# Mutating a minibinder against a DUF3793 family protein

The target is a DUF3793 family protein from Eubacteriales, possibly a single domain of it.

Target sequence: MNKFERELIRHCSPTLAGMKTGNLFSYPFTSYCQLAEQLEQCNNTLNARGVYLEVLRINASRVLIYVYRQSRLLKDFSCPRVDSFLQDIGYRTEDLKSCLEFLSKRIQDSSEFPHEIGLFLSYQFEDVQGFIEHEGKNCKYCGCWKVYCNENEAIKLFNKYKKCTQAYYRRLLSGSSLRRLTVAA

Starting minibinder: SLEGLKKELKDLSPEEIRKKVAEYIEDIVFMFENGIISKKKFKAEIRFIKKHLSPFFKSKEELEELINKYL

Here is the predicted structure of the unmutated complex.
């Protein structure tokens, strides 16, 4: 069983299951050439099912990987409030390639993640805007992301993501493949 | 895979077997309820469990009772 596949399941199962637009995780490497080959193999396997892996940052020993559903991201960005907000920051929301390049640059230019990154991960606009206004303080629940609105619904959703991850990990250990676990959409 | 699950069950106590199979059933139900697997796939998984995991239980009826608990 491949270490990269285990980490992908651990961090990205909700996206593989079609429940989320995207997940983000950091992965250590000793040889970028070997890591790049693994990324290519995963993309070759998963792109037909609507899932893409994109590198957003490379340090000397770690890579930041964005795993997402392209059709869902386009739909999320079509919301007028989200679209207007991202354009005000500098995103060209009609072109996902340019959006990911811009996000990558914002991540590289700062020691902290850009505050809008939650919109790439299926967090509600209100929660992202609340985080910006409070600078990450006074949140109601701090699961995978700080929550400022609708805390009971957020808790239910985070628990659903946790159950998805547990189910996916058990099936991976039982010999299921990434392809079989990834919902086609 | 179900084949992998059967291998995991081989050396377990009856109590551990029941717990593992219950987890597997619960996972399948969760996945069906959330649209992760189709109704056709869900039914196929249940039939395969009934057919291939019954030897790990005292009787077919014991396994069917466990399955029905989560349906």
């Amino acid at each position: 069983m491949n270490k990269f596949e285990r980490e992908l399941i651990r961090h990205c199962s909700p996206t593989l299951a079609g429940m989320k637009t995207g997940n983000l995780f950091s992965y250590p490497f000793t040889s970028y050439c070997q890591l790049a080959e693994q990324l290519e193999q995963c993309n070759n396997t998963l792109n037909a099912r609507g899932v893409y892996l994109e590198v957003l940052r490379i340090n000397a020993s770690r890579v930041l990987i964005y795993v997402y559903r392209q059709s869902r991201l386009l739909k999320d960005f079509s919301c007028p409030r989200v679209d207007s907000f991202l354009q005000d920051i500098g995103y060209r929301t009609e072109d996902l390639k340019s959006c990911l390049e811009f996000l990558s640059k914002r991540i590289q230019d700062s020691s902290e993640f850009p505050h809008e990154i939650g919109l790439f991960l299926s967090y509600q606009f209100e929660d992202v805007q609340g985080f910006i206004e409070h600078e990450g303080k006074n949140c109601k629940y701090c699961g995978c992301w700080k929550v400022y609105c609708n805390e009971n619904e957020a808790i239910k959703l985070f628990n659903k993501y946790k159950k998805c991850t547990q189910a996916y990990y058990r099936r991976l250990l039982s010999g299921s493949s990434l392809r079989r676990l990834t919902v086609a959409a | 895979s179900l084949e992998g699950l059967k291998k995991e069950l081989k050396d377990l106590s009856p109590e551990e077997i029941r717990k593992k199979v219950a987890e597997y059933i619960e996972d399948i139900v969760f996945m069906f309820e959330n649209g992760i697997i189709s109704k056709k796939k869900f039914k196929a998984e249940i039939r395969f469990i009934k057919k291939h995991l019954s030897p790990f239980f005292k009787s077919k009826e014991e396994l069917e009772e466990l399955i029905n608990k989560y349906l």

Every structure and binding outcome described here comes from computational prediction, not from measurement.

## Helix 1 and the patch around target Lys160

The first mutant, F30W, ranked far worse than the starting design. Phe30, on the binder's helix 2, had rested against the target's Lys160, Lys163 and Cys164. With tryptophan there, the complex could not be modelled reliably. Lysine stems and cysteine offer a nonpolar surface for a phenyl ring, and the larger indole may have been too bulky for it.

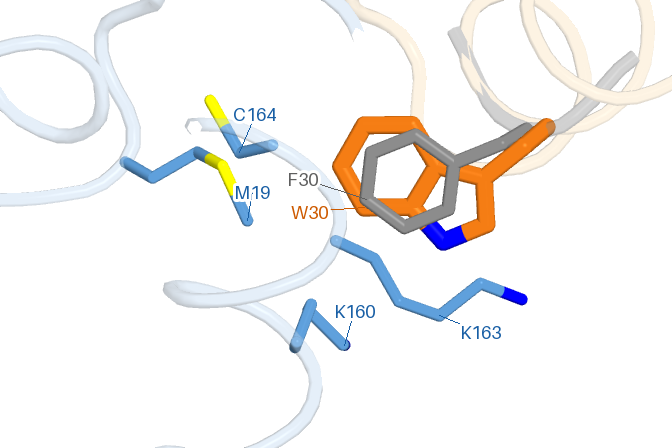
F30W overlaid on the earlier pose, with the old side chain in gray, the new one in orange, and target Met19, Lys160, Lys163 and Cys164 in blue. The close-ups each come from a single predicted structure, whose polar contacts are dashed; a bond that most other predictions lack is treated as absent in the text.

E8D left the ranking about where it was. Glu8, on binder helix 1, had only grazed the target's Leu173 and Ser174, and the shorter aspartate made no consistent contact. Elsewhere, binder Lys41 no longer sat near the like charge of target Arg180. The glutamate's light touch seemed to contribute little, and the starting design was kept.

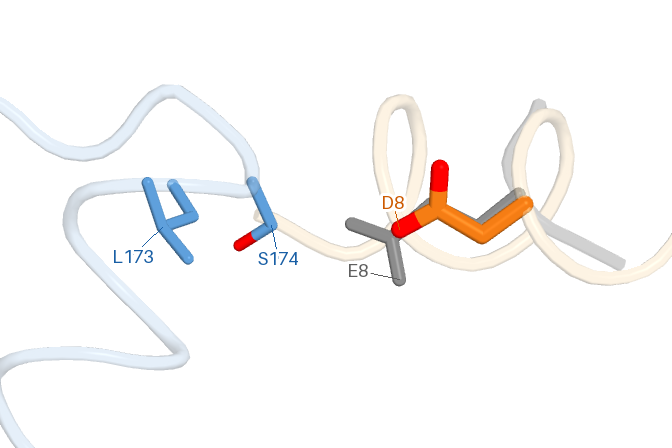
E8D beside target Leu173 and Ser174.

N34D was expected to reduce affinity sharply. Asn34, at the end of binder helix 2, had lain against target Lys160 and hydrogen-bonded to it. Aspartate has nearly the same shape and might have formed a salt bridge with the lysine, yet no dependable binding mode emerged. A plausible charge pair was not enough.

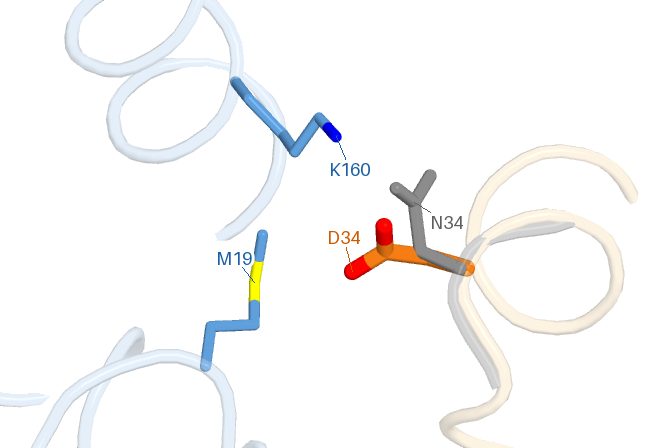
N34D overlaid on the earlier pose, near target Met19 and Lys160.

N34Q also ranked far worse. Glutamine kept the amide that had bonded to target Lys160 and added one methylene, but the binder's placement again became uncertain. The position may be sensitive to both length and charge, although the contacts alone did not establish why.

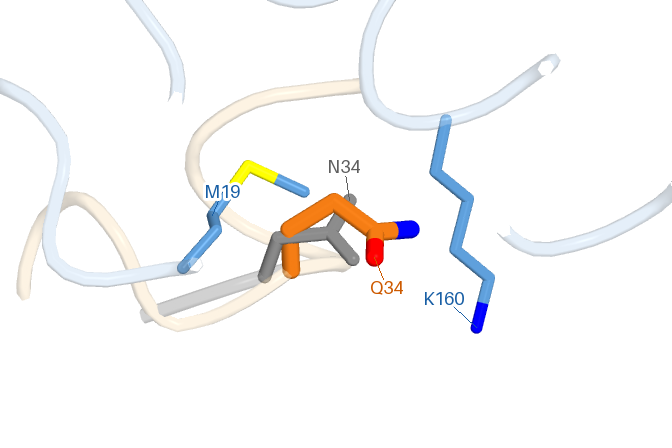
N34Q near target Met19 and Lys160.

With L5R, the ranking fell a long way. Leu5, on binder helix 1, had merely brushed target Ser174, and the arginine mutant had no trustworthy docked structure. So faint a contact does not explain the loss. Perhaps the leucine supported the binder's own fold, or the added positive charge was unwelcome near a target surface rich in arginine.

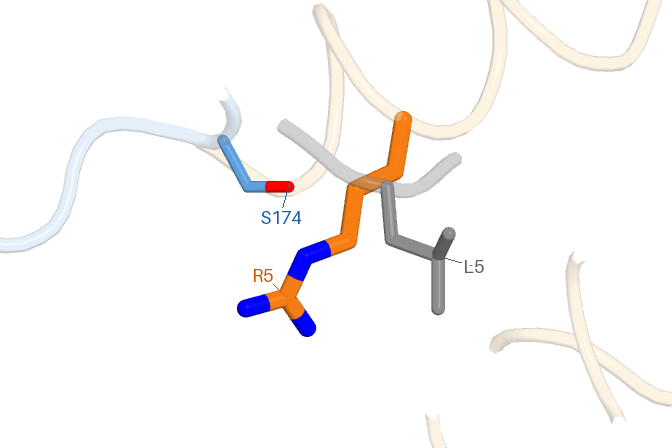
L5R overlaid on the earlier pose, beside target Ser174.

F30L was predicted to reduce affinity greatly. Leucine kept the hydrophobic character of the binder's Phe30, but the fit against target Lys160, Lys163 and Cys164 gave way to an unreliable model. Since both a larger and a smaller side chain had fared badly, the patch appeared to need the size and flat shape of a phenyl ring.

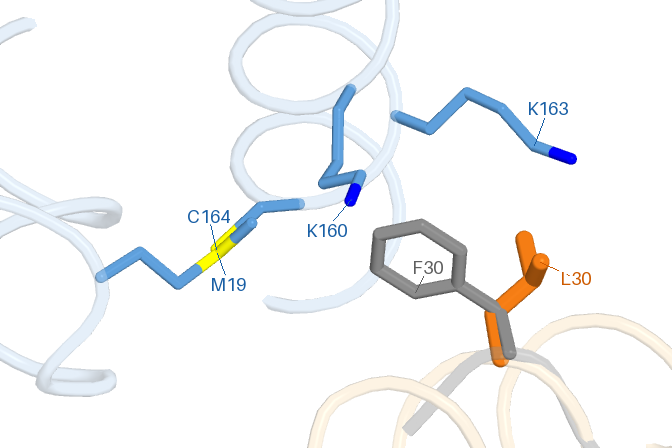
F30L overlaid on the earlier pose, with target Met19, Lys160, Lys163 and Cys164.

## Target Arg170 and the binder's N-terminus

The E23M mutant ranked far below the starting design. Glu23, on binder helix 2, had been only in glancing contact with target Arg170, and with methionine the prediction did not settle on a convincing complex. A polar tip may suit this spot beside a charged group better than a hydrophobic one, though the old contact was too faint to account for the size of the drop.

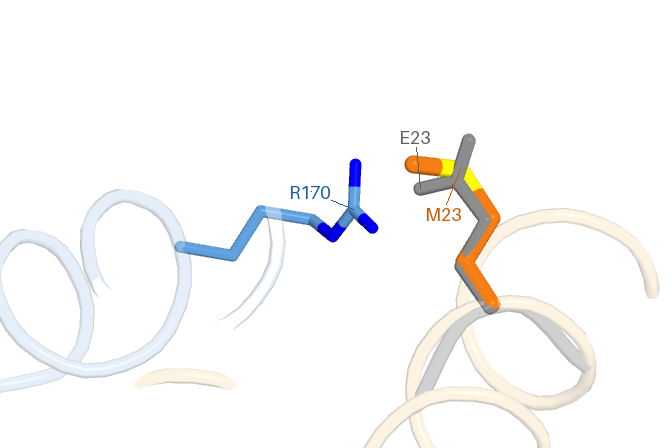
E23M overlaid on the earlier pose, beside target Arg170.

S1D was expected to leave affinity essentially unchanged. The binder's N-terminal Ser1 had hydrogen-bonded to the backbone of target Ser174 and, through its own backbone, to target Ser176. Aspartate lost those bonds and only skimmed the target's Arg171, Ser174, Gly175, Ser176 and Arg180, while binder Asn34 stopped packing against target Lys160. Bonds at a flexible chain end may be worth little, or attraction to the arginines may have offset their loss. The starting design remained the best so far.

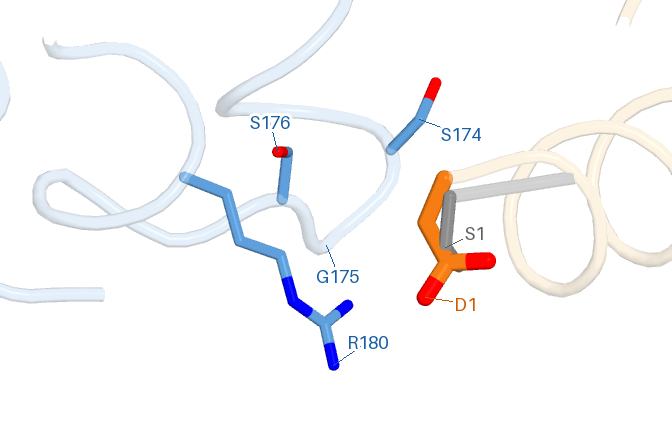
S1D with target Ser174, Gly175, Ser176 and Arg180.

## The middle of helix 2, and helix 3

M31L ranked better and became the best design so far. Met31, on binder helix 2, had leaned on target Arg171, whereas leucine settled against target Ala167 and Tyr168. Its compact, branched side chain probably suited that nonpolar surface better than a flexible methionine did. Binder Ile36, in the following loop, also gained contact with target Met19.

The gain came even though binder Lys41 approached the like charge of target Arg171 and binder Asn34 lost its contacts with target Lys160. The Asn34 hydrogen bond was therefore dispensable here, so its loss alone seems a poor explanation for N34D and N34Q.

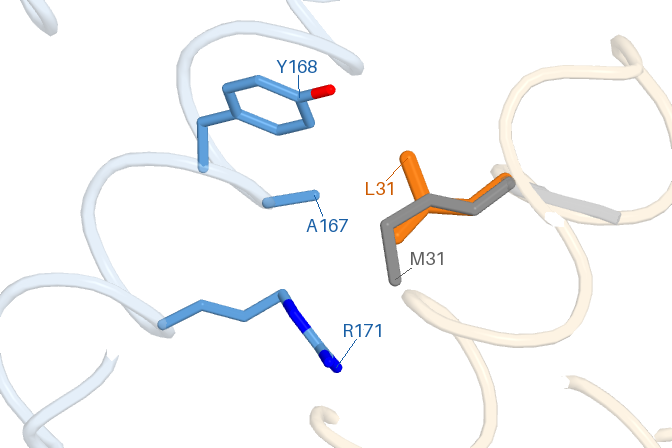
M31L with target Ala167, Tyr168 and Arg171.

F30W, now made alongside Leu31, again ranked far worse. The phenyl ring had still been seated on target Lys160, Lys163 and Cys164, and tryptophan once more left the binding mode unresolved. Changing the neighbouring residue had apparently made no room for an indole.

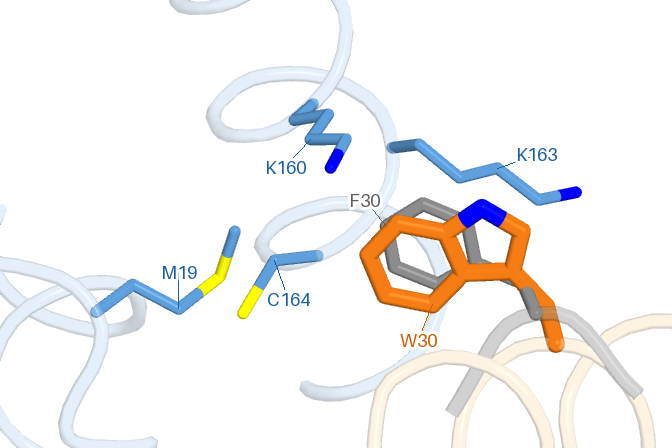
F30W in the Leu31 design, with target Met19, Lys160, Lys163 and Cys164.

K39R made no appreciable difference to the ranking and was not kept. Neither lysine nor arginine at this position on binder helix 3 touched the target consistently, although binder Glu8 lost its packing against target Ser174. Exchanging one positive side chain for another away from the interface gave the target little to respond to.

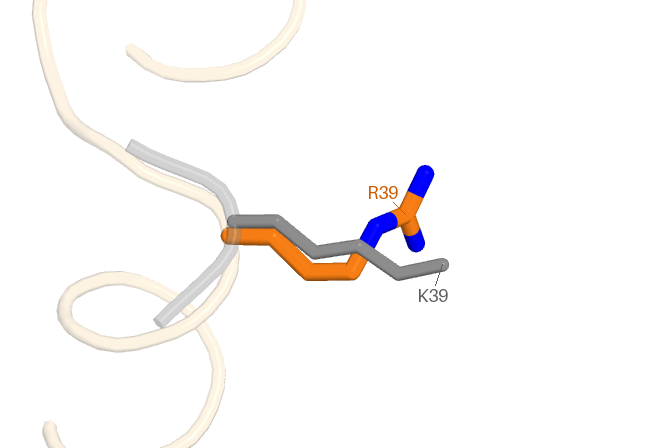
K39R, with no target residue close enough to be drawn.

## The face toward target Arg170 and Arg171, and the start of helix 1

I28T was expected to enhance affinity, and it joined Leu31 in the best design so far. Ile28, on binder helix 2, had scarcely reached target Arg171. Threonine, which is also β-branched but carries a hydroxyl, formed a hydrogen bond with it. Binder Tyr24 gained a hydrogen bond and packing with the same arginine, binder Leu31 came to rest on it too, and binder Lys41 was no longer close to it. The hydroxyl probably helped hold the arginine where its charged head had polar partners and its stem had nonpolar cover.

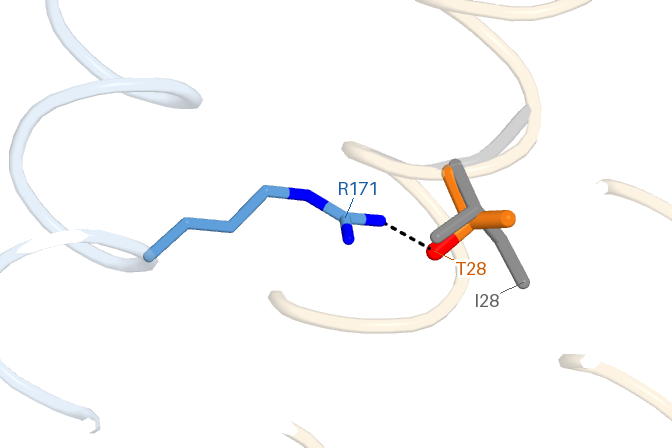
I28T beside target Arg171.

E23Q ranked better still and was carried forward with Leu31 and Thr28. Where the binder's glutamate had just grazed target Arg170, glutamine lay against it. The negative charge was evidently unnecessary, perhaps because binder Asp27 already formed a salt bridge with that arginine. Together with E23M, which was made on the starting design, this suggested a preference for a polar tip that can be neutral.

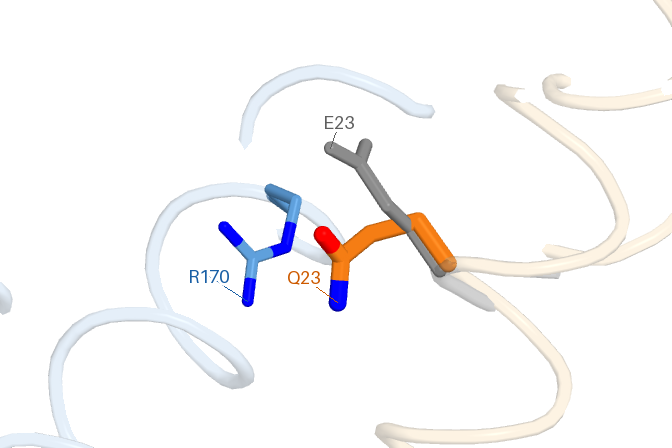
E23Q beside target Arg170.

For L2F, the ranking held roughly level, so leucine stayed. Position 2, at the start of binder helix 1, had no lasting contact with the target as either leucine or phenylalanine. The aromatic ring apparently found no target surface to cover.

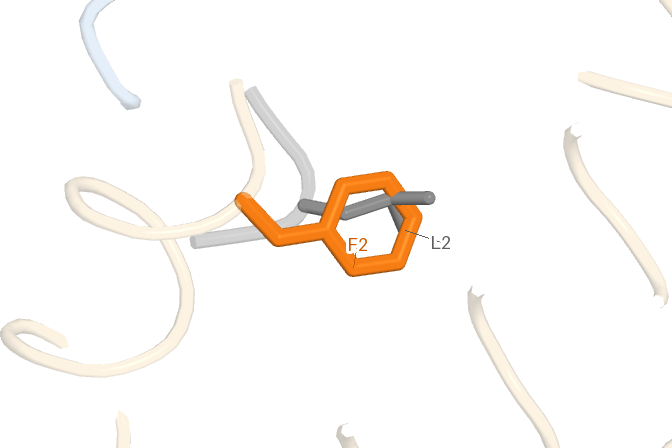
L2F, with no target residue near enough to be shown.

D27W was expected to reduce affinity by a wide margin. Asp27, on binder helix 2, had sat against target Ala167 while pairing with target Arg170. The tryptophan mutant yielded no credible bound arrangement. It removed the charge and put a large ring where a small side chain had fitted, and either change could have been responsible.

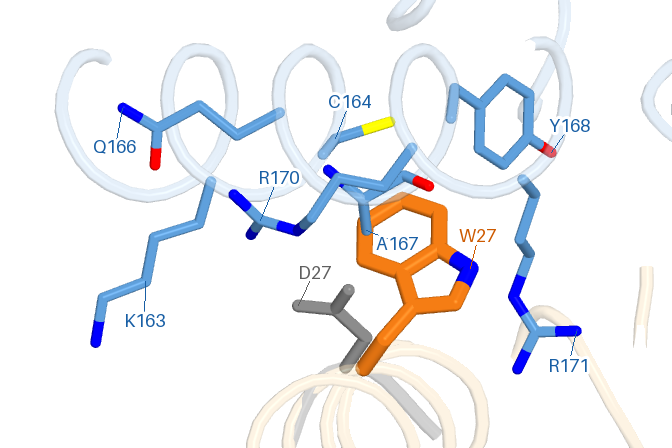
D27W overlaid on the earlier pose, among target Lys163, Cys164, Gln166, Ala167, Tyr168, Arg170 and Arg171.

## What this target wants from a binder

The best design overall combined M31L, I28T and E23Q. It ranked far better than the starting design, and its interface was predicted with confidence.

Final sequence: SLEGLKKELKDLSPEEIRKKVAQYIEDTVFLFENGIISKKKFKAEIRFIKKHLSPFFKSKEELEELINKYL

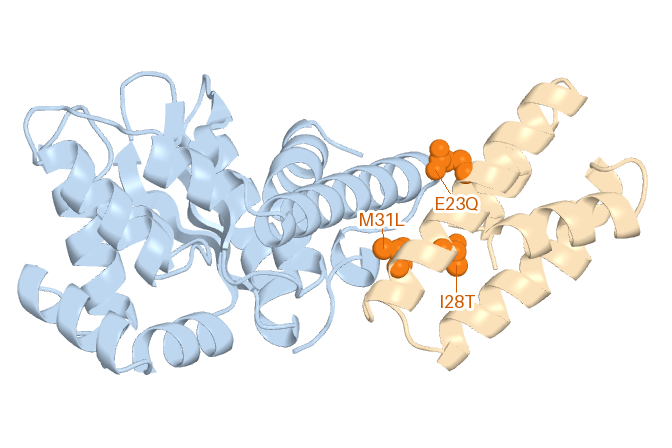
The final complex, with the target in pale blue, the binder in pale orange and the side chains that differ from the start as orange spheres.

The predictions favor a binder whose helix 2 lies along the target helix running from Lys160 to Arg171. Its nonpolar contacts came from closely fitted side chains: Phe30 on target Lys160, Lys163 and Cys164, and Leu31 on target Ala167, Tyr168 and Arg171. Binder Ile36, which was never mutated, extended this patch to target Ala17 and Met19.

Around the target's arginines, the predictions favor polar partners. Target Arg171 was held by hydrogen bonds from binder Tyr24 and Thr28 and a salt bridge with binder Glu45, though of these only position 28 was varied. Target Arg170 was best served by a small acid at binder position 27 and a neutral amide at 23.

The predictions argue against tryptophan or leucine at binder position 30, tryptophan at 27, methionine at 23, arginine at 5, and aspartate or glutamine in place of Asn34. The mutations tried at binder positions 1, 2, 8 and 39 made little difference, so the modelled gains all came from refining the face of helix 2 that meets the target.